Mutating an antibody Fv against a UspA domain-containing protein

Target, a UspA domain-containing protein from Bacillota: MKKKKAAVLVCVTGQRDCDRLIRVGKKLAEEQALPMQVLCVQPQSAGYGACSEELEYLYQTAREAGAEMTIIFQDDSALVAAGFIRQIGAVHVVTGMAGFASTGFIEVLHSIVPRIPISMVSKEEVVYNMYPVDYKSQNSQAISAVCT

Starting Fv, numbered sequentially along each chain: VH: EVQLQESGPSLVKPSQTLSLTCSVTGDSFEFDIWSWIRKFPGNKLEYMGYIFFDDDAYYHPSLKSRISITRDTSKNQHYLQLSSVTTEDTATYYCANYISRYWGEGTLVTVSA VL: DIVLTQSPATLSVTPGDSVSLSCRASQSVGSLLHWYQQKSHESPRLLIKYANERLSGIPSRFSGSGSGTDFTLSINSVETEDFGMYFCQQFKLETITFGGGTKLEIK

Computed backbone of the complex, before any changes:
């Protein structure tokens, strides 16, 4: 088992307004002196041409923020994100709150990687933080949010 | 487009170790999490455990002392070992991925003297 | 362990009937619940993921609802191919468990 370098992970979809997630992620990464990576999971049926303008925009946004962007075509986005978190050694995840990316995504991701803090960013760019649950308490539903 | 196939013995004696192999073919996803599930007589299902691509594995607490799930990436296989079996371990054993979209055909394992 | 209690244990119906199968969790699982169908001599088939998301290729007569502790699988106008076992499954954190199942059989 090898230890990966710590990083902040930003999970985006093929939507232009996900650039706000990259901005929050960059701020968090700078505050923690960590690198940032961006992950976009597209439906397997989408093909490379779907949302190409939106994906190119997000790619350029990530590059300007000094981050690599990885695009993976797979239907279970939380499984992809959990695997990517483990591969890169992510210590904090930034994602959107609702709508297109969050149909069960945050719940599923937390169930697979419960020790990783998740920052959820609203359309108004309000940040809600979900920190790890204390294992000794056995309270798997204890979720706290901290606006920053 | 992913296919899973269990293989191993159909009859195991009490106190022995049950060893099963799951072979994965098709376009498997590198971050898939691979699972073992069994179905007892009477239609009761038990999710035995799962293994990540980085060899980290999680087990049902009732099995933790006698179960091992491992994998061999070069062969596209993952393995179940269940030690100290009793007749209560008689079941149909399935391999599946974590979200259980893909299932093997299942293999009946009987534990008897 | 999170215990999932399915009711009824057996449901006898005539094709064309509409039915609801219940799954109740001993503690909240949020939306982290799947529904499976298993016909005789077949492997389980995932029908509904995350409480209410029907998989591609699953007939629209199947639907899932609920969150937290109380979940329902509904089948609108049962067809002869629908008879078999139905299981719910939760995956809150790392412990994964199934319900005891509901057998849907022809009256």
């Amino acid at each position: 088992m090898k230890k990966k370098k710590a990083a902040v992970l930003v999970c985006v979809t093929g939507q232009r307004d996900c650039d706000r997630l990259i901005r929050v992620g960059k701020k968090l990464a700078e505050e923690q002196a960590l690198p940032m990576q961006v992950l976009c999971v597209q439906p397997q049926s989408a093909g490379y041409g779907a949302c190409s303008e939106e994906l190119e925009y997000l790619y350029q946004t990530a590059r300007e923020a000094g981050a690599e962007m990885t695009i993976i075509f797979q239907d279970d986005s939380a499984l992809v994100a959990a695997g990517f978190i483990r591969q890169i050694g992510a210590v904090h995840v930034v994602t959107g709150m609702a709508g297109f990316a969050s149909t069960g995504f945050i719940e599923v991701l937390h169930s697979i990687v419960p020790r990783i803090p998740i920052s959820m960013v609203s359309k108004e760019e309000v940040v809600y933080n979900m920190y790890p649950v204390d294992y000794k308490s056995q309270n798997s539903q204890a979720i706290s949010a901290v606006c920053t | 487009e992913v296919q899973l196939q269990e293989s191993g013995p159909s009859l195991v004696k009490p106190s022995q170790t049950l060893s099963l192999t799951c072979s994965v073919t098709g376009d498997s996803f590198e971050f898939d999490i691979w699972s073992w599930i069994r179905k007892f007589p009477g239609n009761k299902l038990e999710y035995m455990g799962y293994i990540f691509f980085d060899d980290d594995a999680y087990y049902h607490p009732s099995l933790k002392s006698r179960i091992s799930i491992t994998r061999d990436t070069s062969k596209n296989q993952h393995y179940l070992q269940l030690s100290s079996v009793t007749t209560e371990d008689t079941a149909t054993y399935y391999c599946a991925n974590y979200i259980s979209r893909y299932w093997g055909e299942g293999t009946l394992v009987t534990v008897s003297a | 362990d999170i215990v999932l209690t399915q009711s009824p244990a057996t449901l006898s119906v005539t094709p064309g009937d509409s039915v609801s199968l219940s799954c109740r969790a001993s503690q909240s699982v949020g939306s982290l619940l799947h529904w499976y169908q298993q016909k005789s001599h077949e492997s389980p088939r995932l029908l509904i993921k995350y409480a209410n998301e029907r998989l591609s290729g699953i007939p629209s007569r199947f639907s899932g609802s609920g969150s937290g502790t109380d979940f329902t699988l509904s089948i609108n106008s049962v067809e002869t191919e629908d008879f078999g076992m139905y299981f719910c499954q939760q995956f809150k954190l790392e412990t994964i468990t199934f319900g005891g199942g509901t057998k849907l059989e022809i009256k």

All structures and binding outcomes here are computed predictions, not measurements.

1. Heavy-chain F53Y alters a ring lying against target G83, R86 and Q87, while light-chain Q27D changes a residue with no lasting target contact. What is the verdict on the pair? Result: Predicted to be strongly detrimental, so the starting design remains the incumbent. The tyrosine hydrogen-bonds to the backbone of target G83 and Q87, and the Fv shifts on the target. The hydroxyl may demand a less favourable fit, though neither mutation is tested alone.

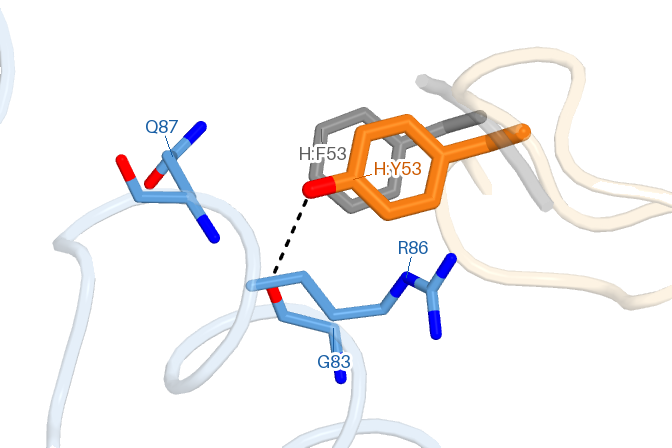
Heavy-chain F53Y, with the old side chain in gray, the new one in orange and target G83, R86 and Q87 in blue. In every panel, a dashed line is a polar contact in that particular model; the discussion ignores those that don't recur across predictions.

2. Light-chain Y50, in CDR-L2, rests against target V108. Is binding better after Y50L, or not? Result: Better, yes, as modelled, and this design becomes the incumbent. Leucine keeps the same contact. A compact aliphatic side chain may suit the valine better than a bulky phenol, although no new contact explains the gain.

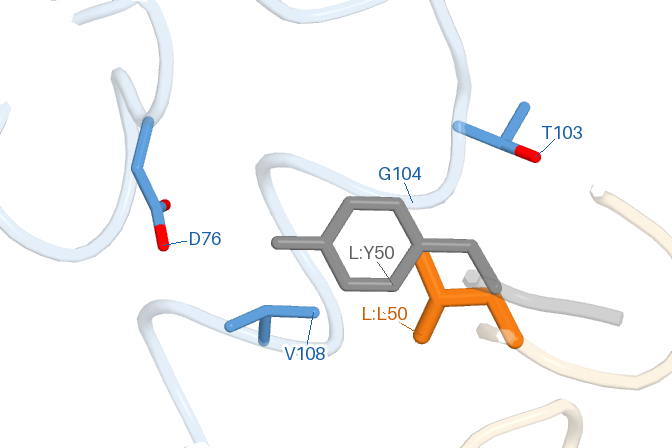
Light-chain Y50L beside target D76, T103, G104 and V108.

3. Heavy-chain F53Y, at the ring touching target G83, R86 and Q87, now comes with light-chain S31K, which replaces a serine hydrogen-bonded to target E107. Do these mutations gain affinity? Result: No, they reduce predicted affinity. The tyrosine again bonds to the target backbone, while the lysine finds no stable partner. Opposite charges evidently do not guarantee a salt bridge, but either mutation could account for the loss.

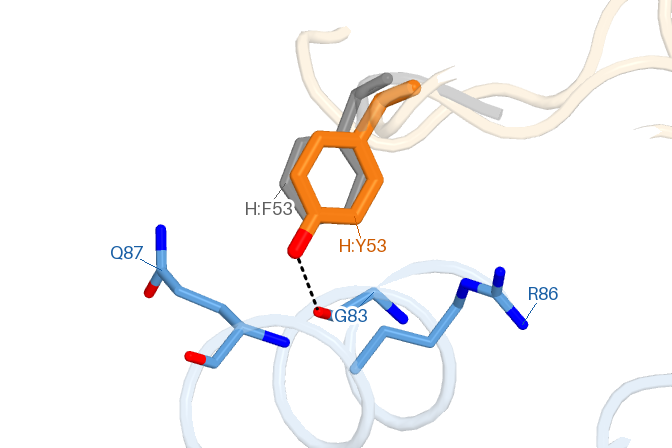
Heavy-chain F53Y with target G83, R86 and Q87.

4. Heavy-chain F29, in CDR-H1, lies across target I72, Q74 and V80. Is complex formation favoured or disfavoured by F29L? Result: Disfavoured in the prediction. Leucine retains only target Q74, which suggests that it lacks the reach to cover the two hydrophobic residues.

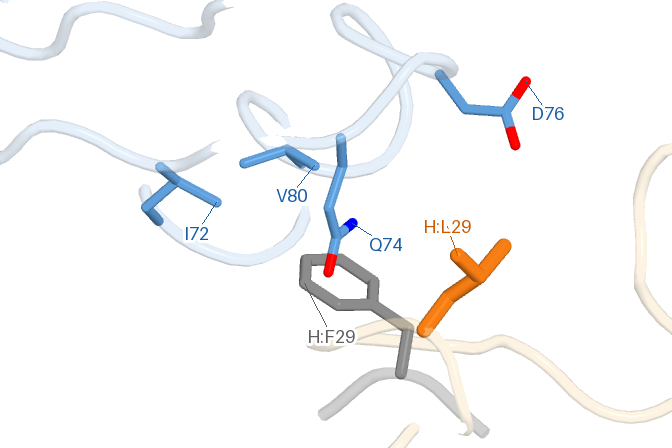
Heavy-chain F29L near target I72, Q74, D76 and V80.

5. Heavy-chain S28P changes a residue with no persistent target contact, and heavy-chain F53H replaces the ring against target G83, R86 and Q87. Do they bring about stronger binding than the incumbent's? Result: Yes, stronger binding is predicted, and both are carried forward. Histidine contacts only target G83. Light-chain E94 gains contact with target P114, while heavy-chain E30 loses a hydrogen bond to target Q87. Proline may stiffen CDR-H1, or the smaller, more polar ring may sit more easily; this trial cannot separate the two.

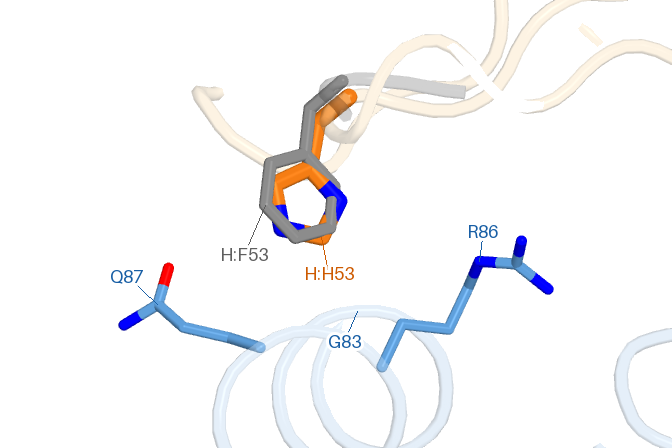
Heavy-chain F53H beside target G83, R86 and Q87.

6. Heavy-chain F52, in CDR-H2, sits against target R86 and I112. Does F52W leave binding intact? Result: No, it severely impairs modelled binding. Tryptophan keeps both partners and adds target A82 and V113, but heavy-chain F31 comes off target V80. The larger ring may win its extra contacts by disturbing the fit nearby.

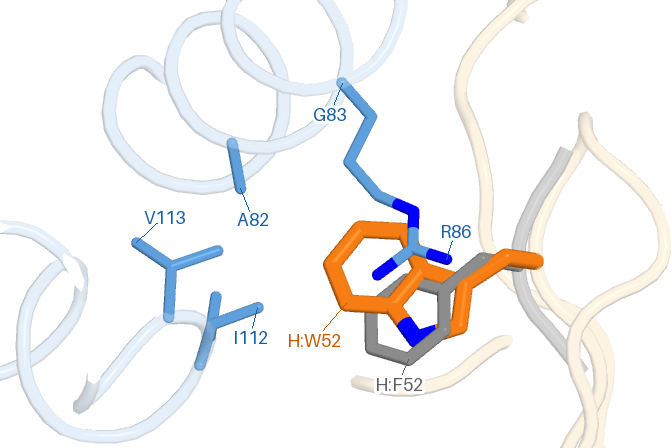
Heavy-chain F52W among target A82, G83, R86, I112 and V113.

7. Heavy-chain I33V shortens a side chain touching target L79, and light-chain L50Y restores tyrosine where leucine meets target V108. What is the verdict on this combination? Result: Predicted to be highly detrimental. Valine only grazes target L79, while tyrosine keeps the V108 contact and hydrogen-bonds to target D76. Trial 2 suggests that the reversal costs something, and looser hydrophobic packing at the valine may add to that.

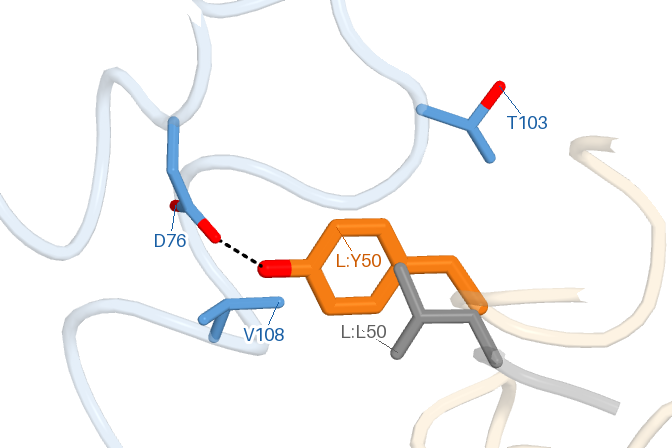
Light-chain L50Y with target D76, T103 and V108.

8. Heavy-chain D56 forms a salt bridge with target R86. Is binding better after D56E, or not? Result: Not better; predicted binding is about the same, and the incumbent stays. Glutamate preserves the bridge and also leans on the arginine, while light-chain E94 loses contact with target P114. With the charge retained, this position seems to tolerate extra length.

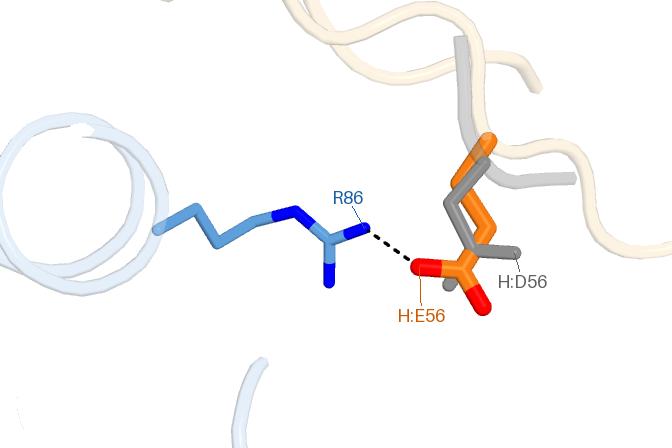
Heavy-chain D56E beside target R86.

9. Light-chain V29, in CDR-L1, only brushes target E107. Is V29H a gain-of-affinity mutation? Result: No, computed affinity falls. Histidine makes equally little contact, light-chain S31 loses a hydrogen bond to target E107, and heavy-chain F29 picks up target I72. These contacts do not clearly explain the result; the valine may help to shape its own loop.

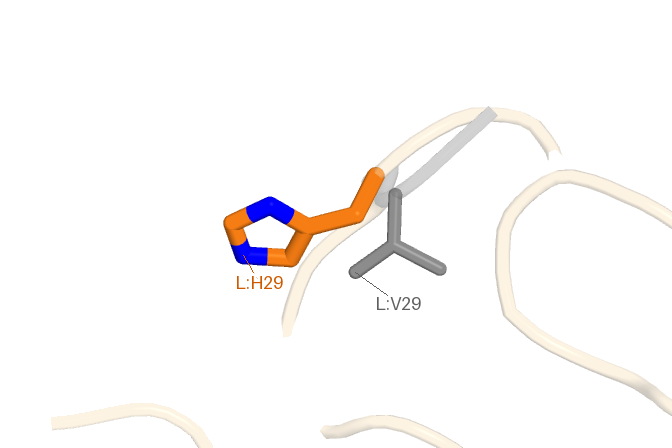
Light-chain V29H, with no target residue near enough to be drawn.

10. Heavy-chain F29M replaces a ring now touching target Q74, L79 and V80, and heavy-chain E30L replaces a residue that scarcely reaches target Q87. Do they favour or disfavour complex formation? Result: Neither; predicted formation is essentially unaffected, and the pair is not kept. Methionine contacts target Q74 and D76, while leucine meets target I72 and makes a backbone hydrogen bond with Q74. The leucine's contacts may offset the loss of the ring.

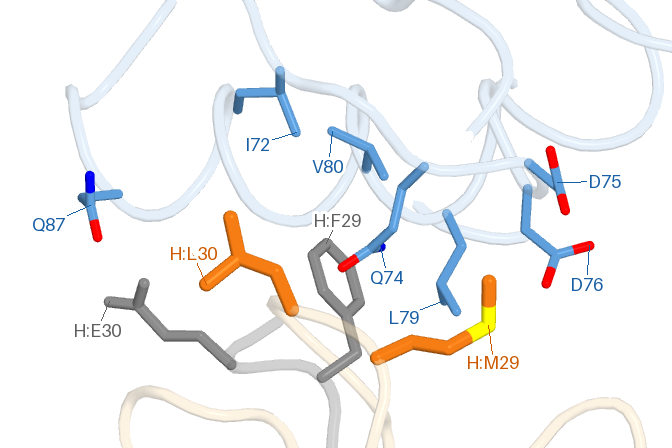
Heavy-chain F29M and E30L with target residues including I72, Q74, D76, L79 and V80.

11. Heavy-chain D54P removes an aspartate that lies against target R86 and forms a salt bridge with it, and light-chain V29L changes a residue in marginal contact with target E107. Do they bring about stronger binding than the incumbent's? Result: No, modelled binding weakens sharply. Neither new residue holds a target contact. Heavy-chain F31 loses target V80 and F84, and heavy-chain H53 loses target G83. The missing charge and proline's constraint on the backbone are plausible causes, though the light-chain mutation may contribute.

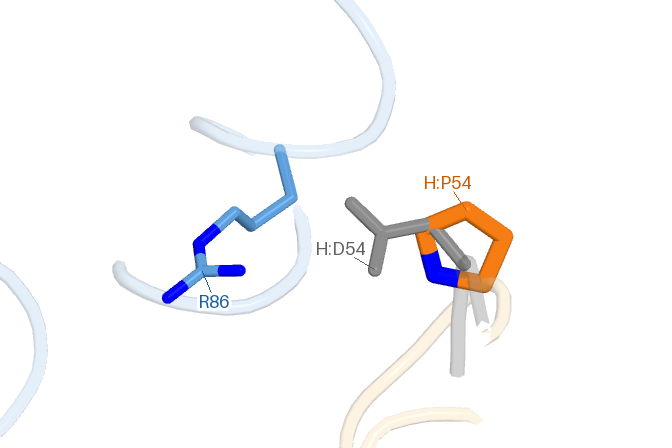
Heavy-chain D54P near target R86.

12. Light-chain G30 lies just within reach of target E107. Does G30S leave binding intact? Result: Yes, it is essentially untouched in the prediction, and the incumbent stays. The new serine also makes little contact, and light-chain S31 loses both hydrogen bonds to target E107. Those bonds therefore seem dispensable, and are unlikely to explain trial 9 by themselves.

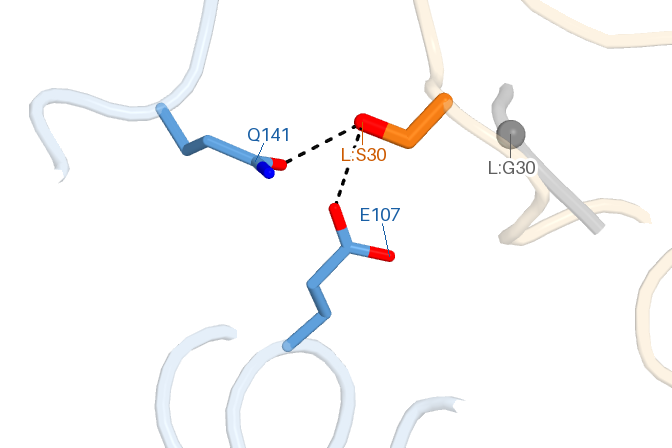
Light-chain G30S with target E107 and Q141.

13. Light-chain L32 nestles against target E107 and V108. What is the verdict on L32D? Result: Strongly detrimental, as computed. Aspartate loses target V108 and hardly meets E107, to which light-chain S31 also loses a hydrogen bond. New contacts from light-chain L50 to target G104 and light-chain F91 to target S111 do not compensate. A carboxylate is probably ill suited to a site between a hydrophobic residue and another negative charge.

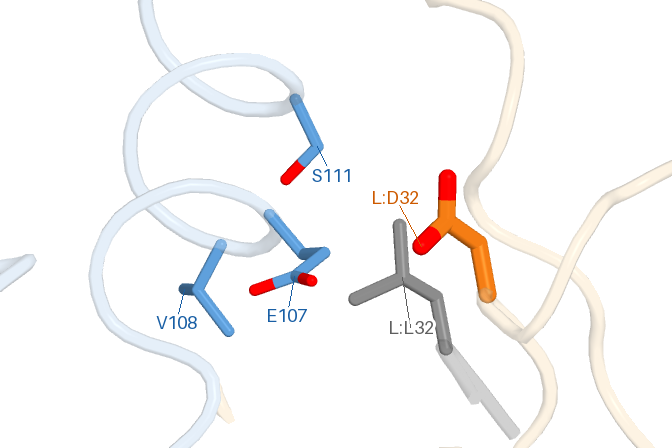
Light-chain L32D beside target E107, V108 and S111.

14. Heavy-chain D54 holds target R86 through both packing and a salt bridge. Is binding better after D54S, or not? Result: It is not; the prediction is far worse. Serine still touches the arginine but cannot pair with its charge. Heavy-chain F29, F31 and H53 lose target L79, V80 and G83 respectively, although heavy-chain F29 gains target I72 and heavy-chain Y98 gains target L79. This lone mutation suggests that the salt bridge anchors the surrounding interface.

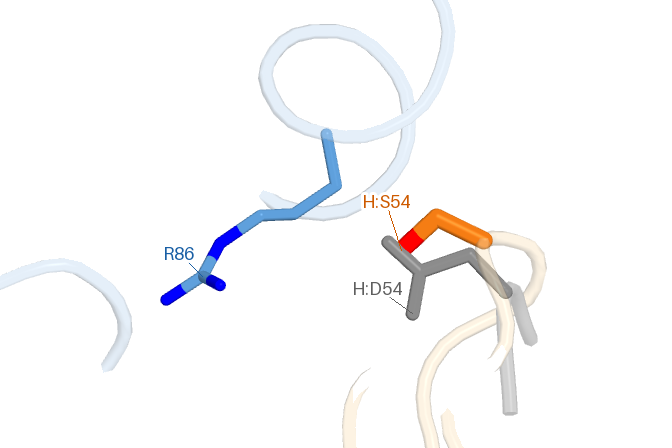
Heavy-chain D54S with target R86.

15. Heavy-chain F31S removes a ring spanning target V80, G83, F84 and Q87, and heavy-chain D54N neutralises an aspartate paired with target R86. Is this a gain-of-affinity combination? Result: No, it greatly reduces expected affinity. Serine touches target G83 and hydrogen-bonds to Q87, while asparagine contacts target R86 and bonds to its backbone. Among other rearrangements, heavy-chain Y58 gains a hydrogen bond to that arginine. These bonds apparently cannot replace the ring and the salt bridge, though each mutation's share is unknown.

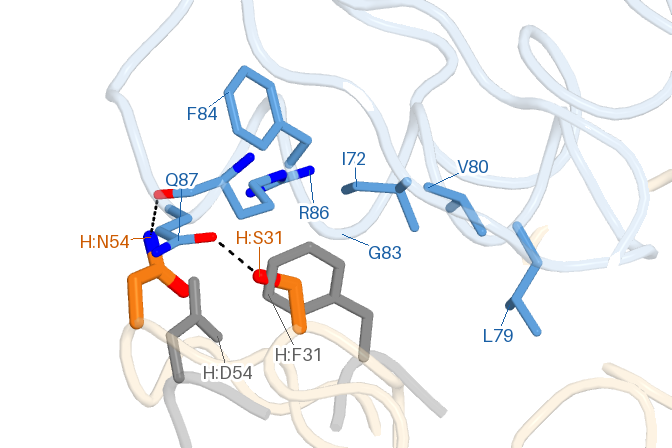
Heavy-chain F31S and D54N with target residues including V80, G83, F84, R86 and Q87.

16. Heavy-chain Y98, in CDR-H3, leans on target I112. Is complex formation favoured or disfavoured by Y98T? Result: It is predicted to be disfavoured. Threonine keeps no regular contact with the target, and a new backbone hydrogen bond between light-chain F91 and target S111 does not make up the difference. The short side chain probably cannot span the gap to the isoleucine.

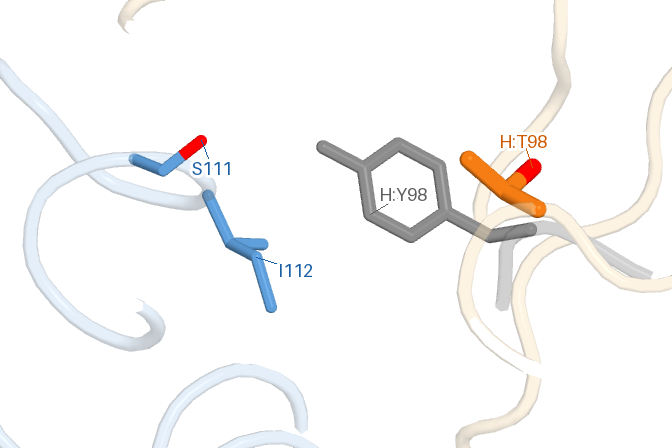
Heavy-chain Y98T near target S111 and I112.

17. Light-chain L32V shortens the leucine that contacts target E107 and V108. Does it bring about stronger binding than the incumbent's? Result: No, predicted binding weakens. Valine keeps target E107 but loses V108. The penalty is smaller than with aspartate, suggesting that both hydrophobicity and reach matter here.

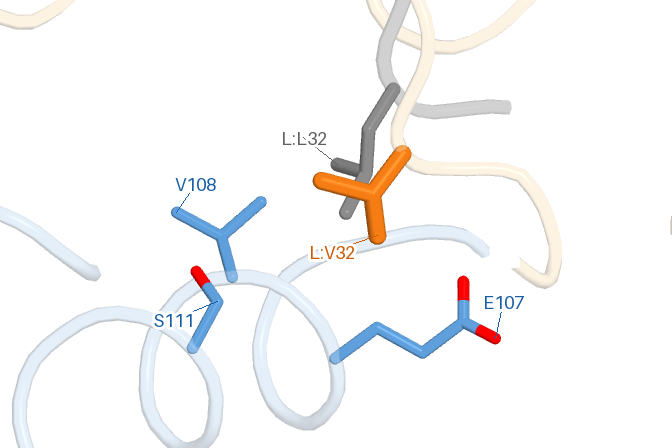
Light-chain L32V with target E107, V108 and S111.

The best design is the incumbent from trial 5, carrying heavy-chain S28P and F53H and light-chain Y50L. It is predicted to bind far better than the starting Fv, and its interface is modelled with confidence.

Final Fv: VH: EVQLQESGPSLVKPSQTLSLTCSVTGDPFEFDIWSWIRKFPGNKLEYMGYIFHDDDAYYHPSLKSRISITRDTSKNQHYLQLSSVTTEDTATYYCANYISRYWGEGTLVTVSA VL: DIVLTQSPATLSVTPGDSVSLSCRASQSVGSLLHWYQQKSHESPRLLIKLANERLSGIPSRFSGSGSGTDFTLSINSVETEDFGMYFCQQFKLETITFGGGTKLEIK

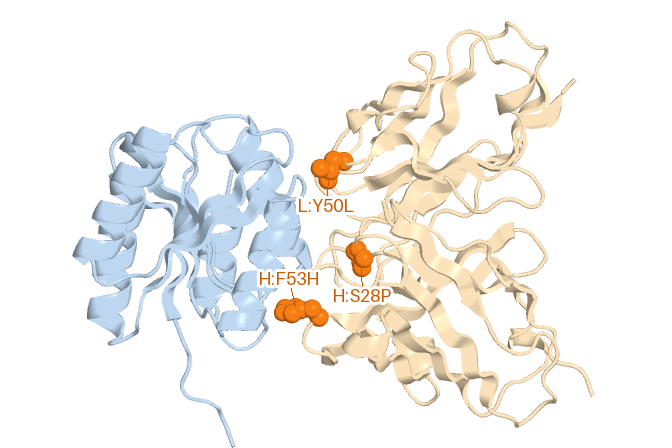
The whole final complex, with the target in pale blue, the Fv in pale orange and the side chains that differ from the start as orange spheres.

What does this target want from a binder? The predictions favour hydrophobic cover over its helical surface, together with acidic partners for target R86. Heavy-chain D54 appears central, since every design that replaces it fares far worse, while heavy-chain position 56 accepts either aspartate or glutamate. In the final model, light-chain E94 adds a salt bridge to target R115, though no trial mutates it.

Around target L79, V80, G83 and F84, the favoured arrangement has phenylalanines at heavy-chain 29 and 31 and isoleucine at 33, although the last two are changed only in paired trials. Methionine at heavy-chain 29 is tolerated alongside leucine at 30. Target I112 is best served by heavy-chain F52 and Y98, and target V108 by leucines at light-chain 32 and 50, with light-chain F91 also in contact. Heavy-chain P28 and H53 are favoured as a pair.

The predictions argue against shortening the side chains that reach these hydrophobic patches, placing an acid at light-chain 32, enlarging heavy-chain F52 to tryptophan or putting histidine at light-chain 29. Both designs with tyrosine at heavy-chain 53 also lose ground. Extra hydrogen bonds are a poor guide here, as they repeatedly appear in designs that are predicted to bind less well.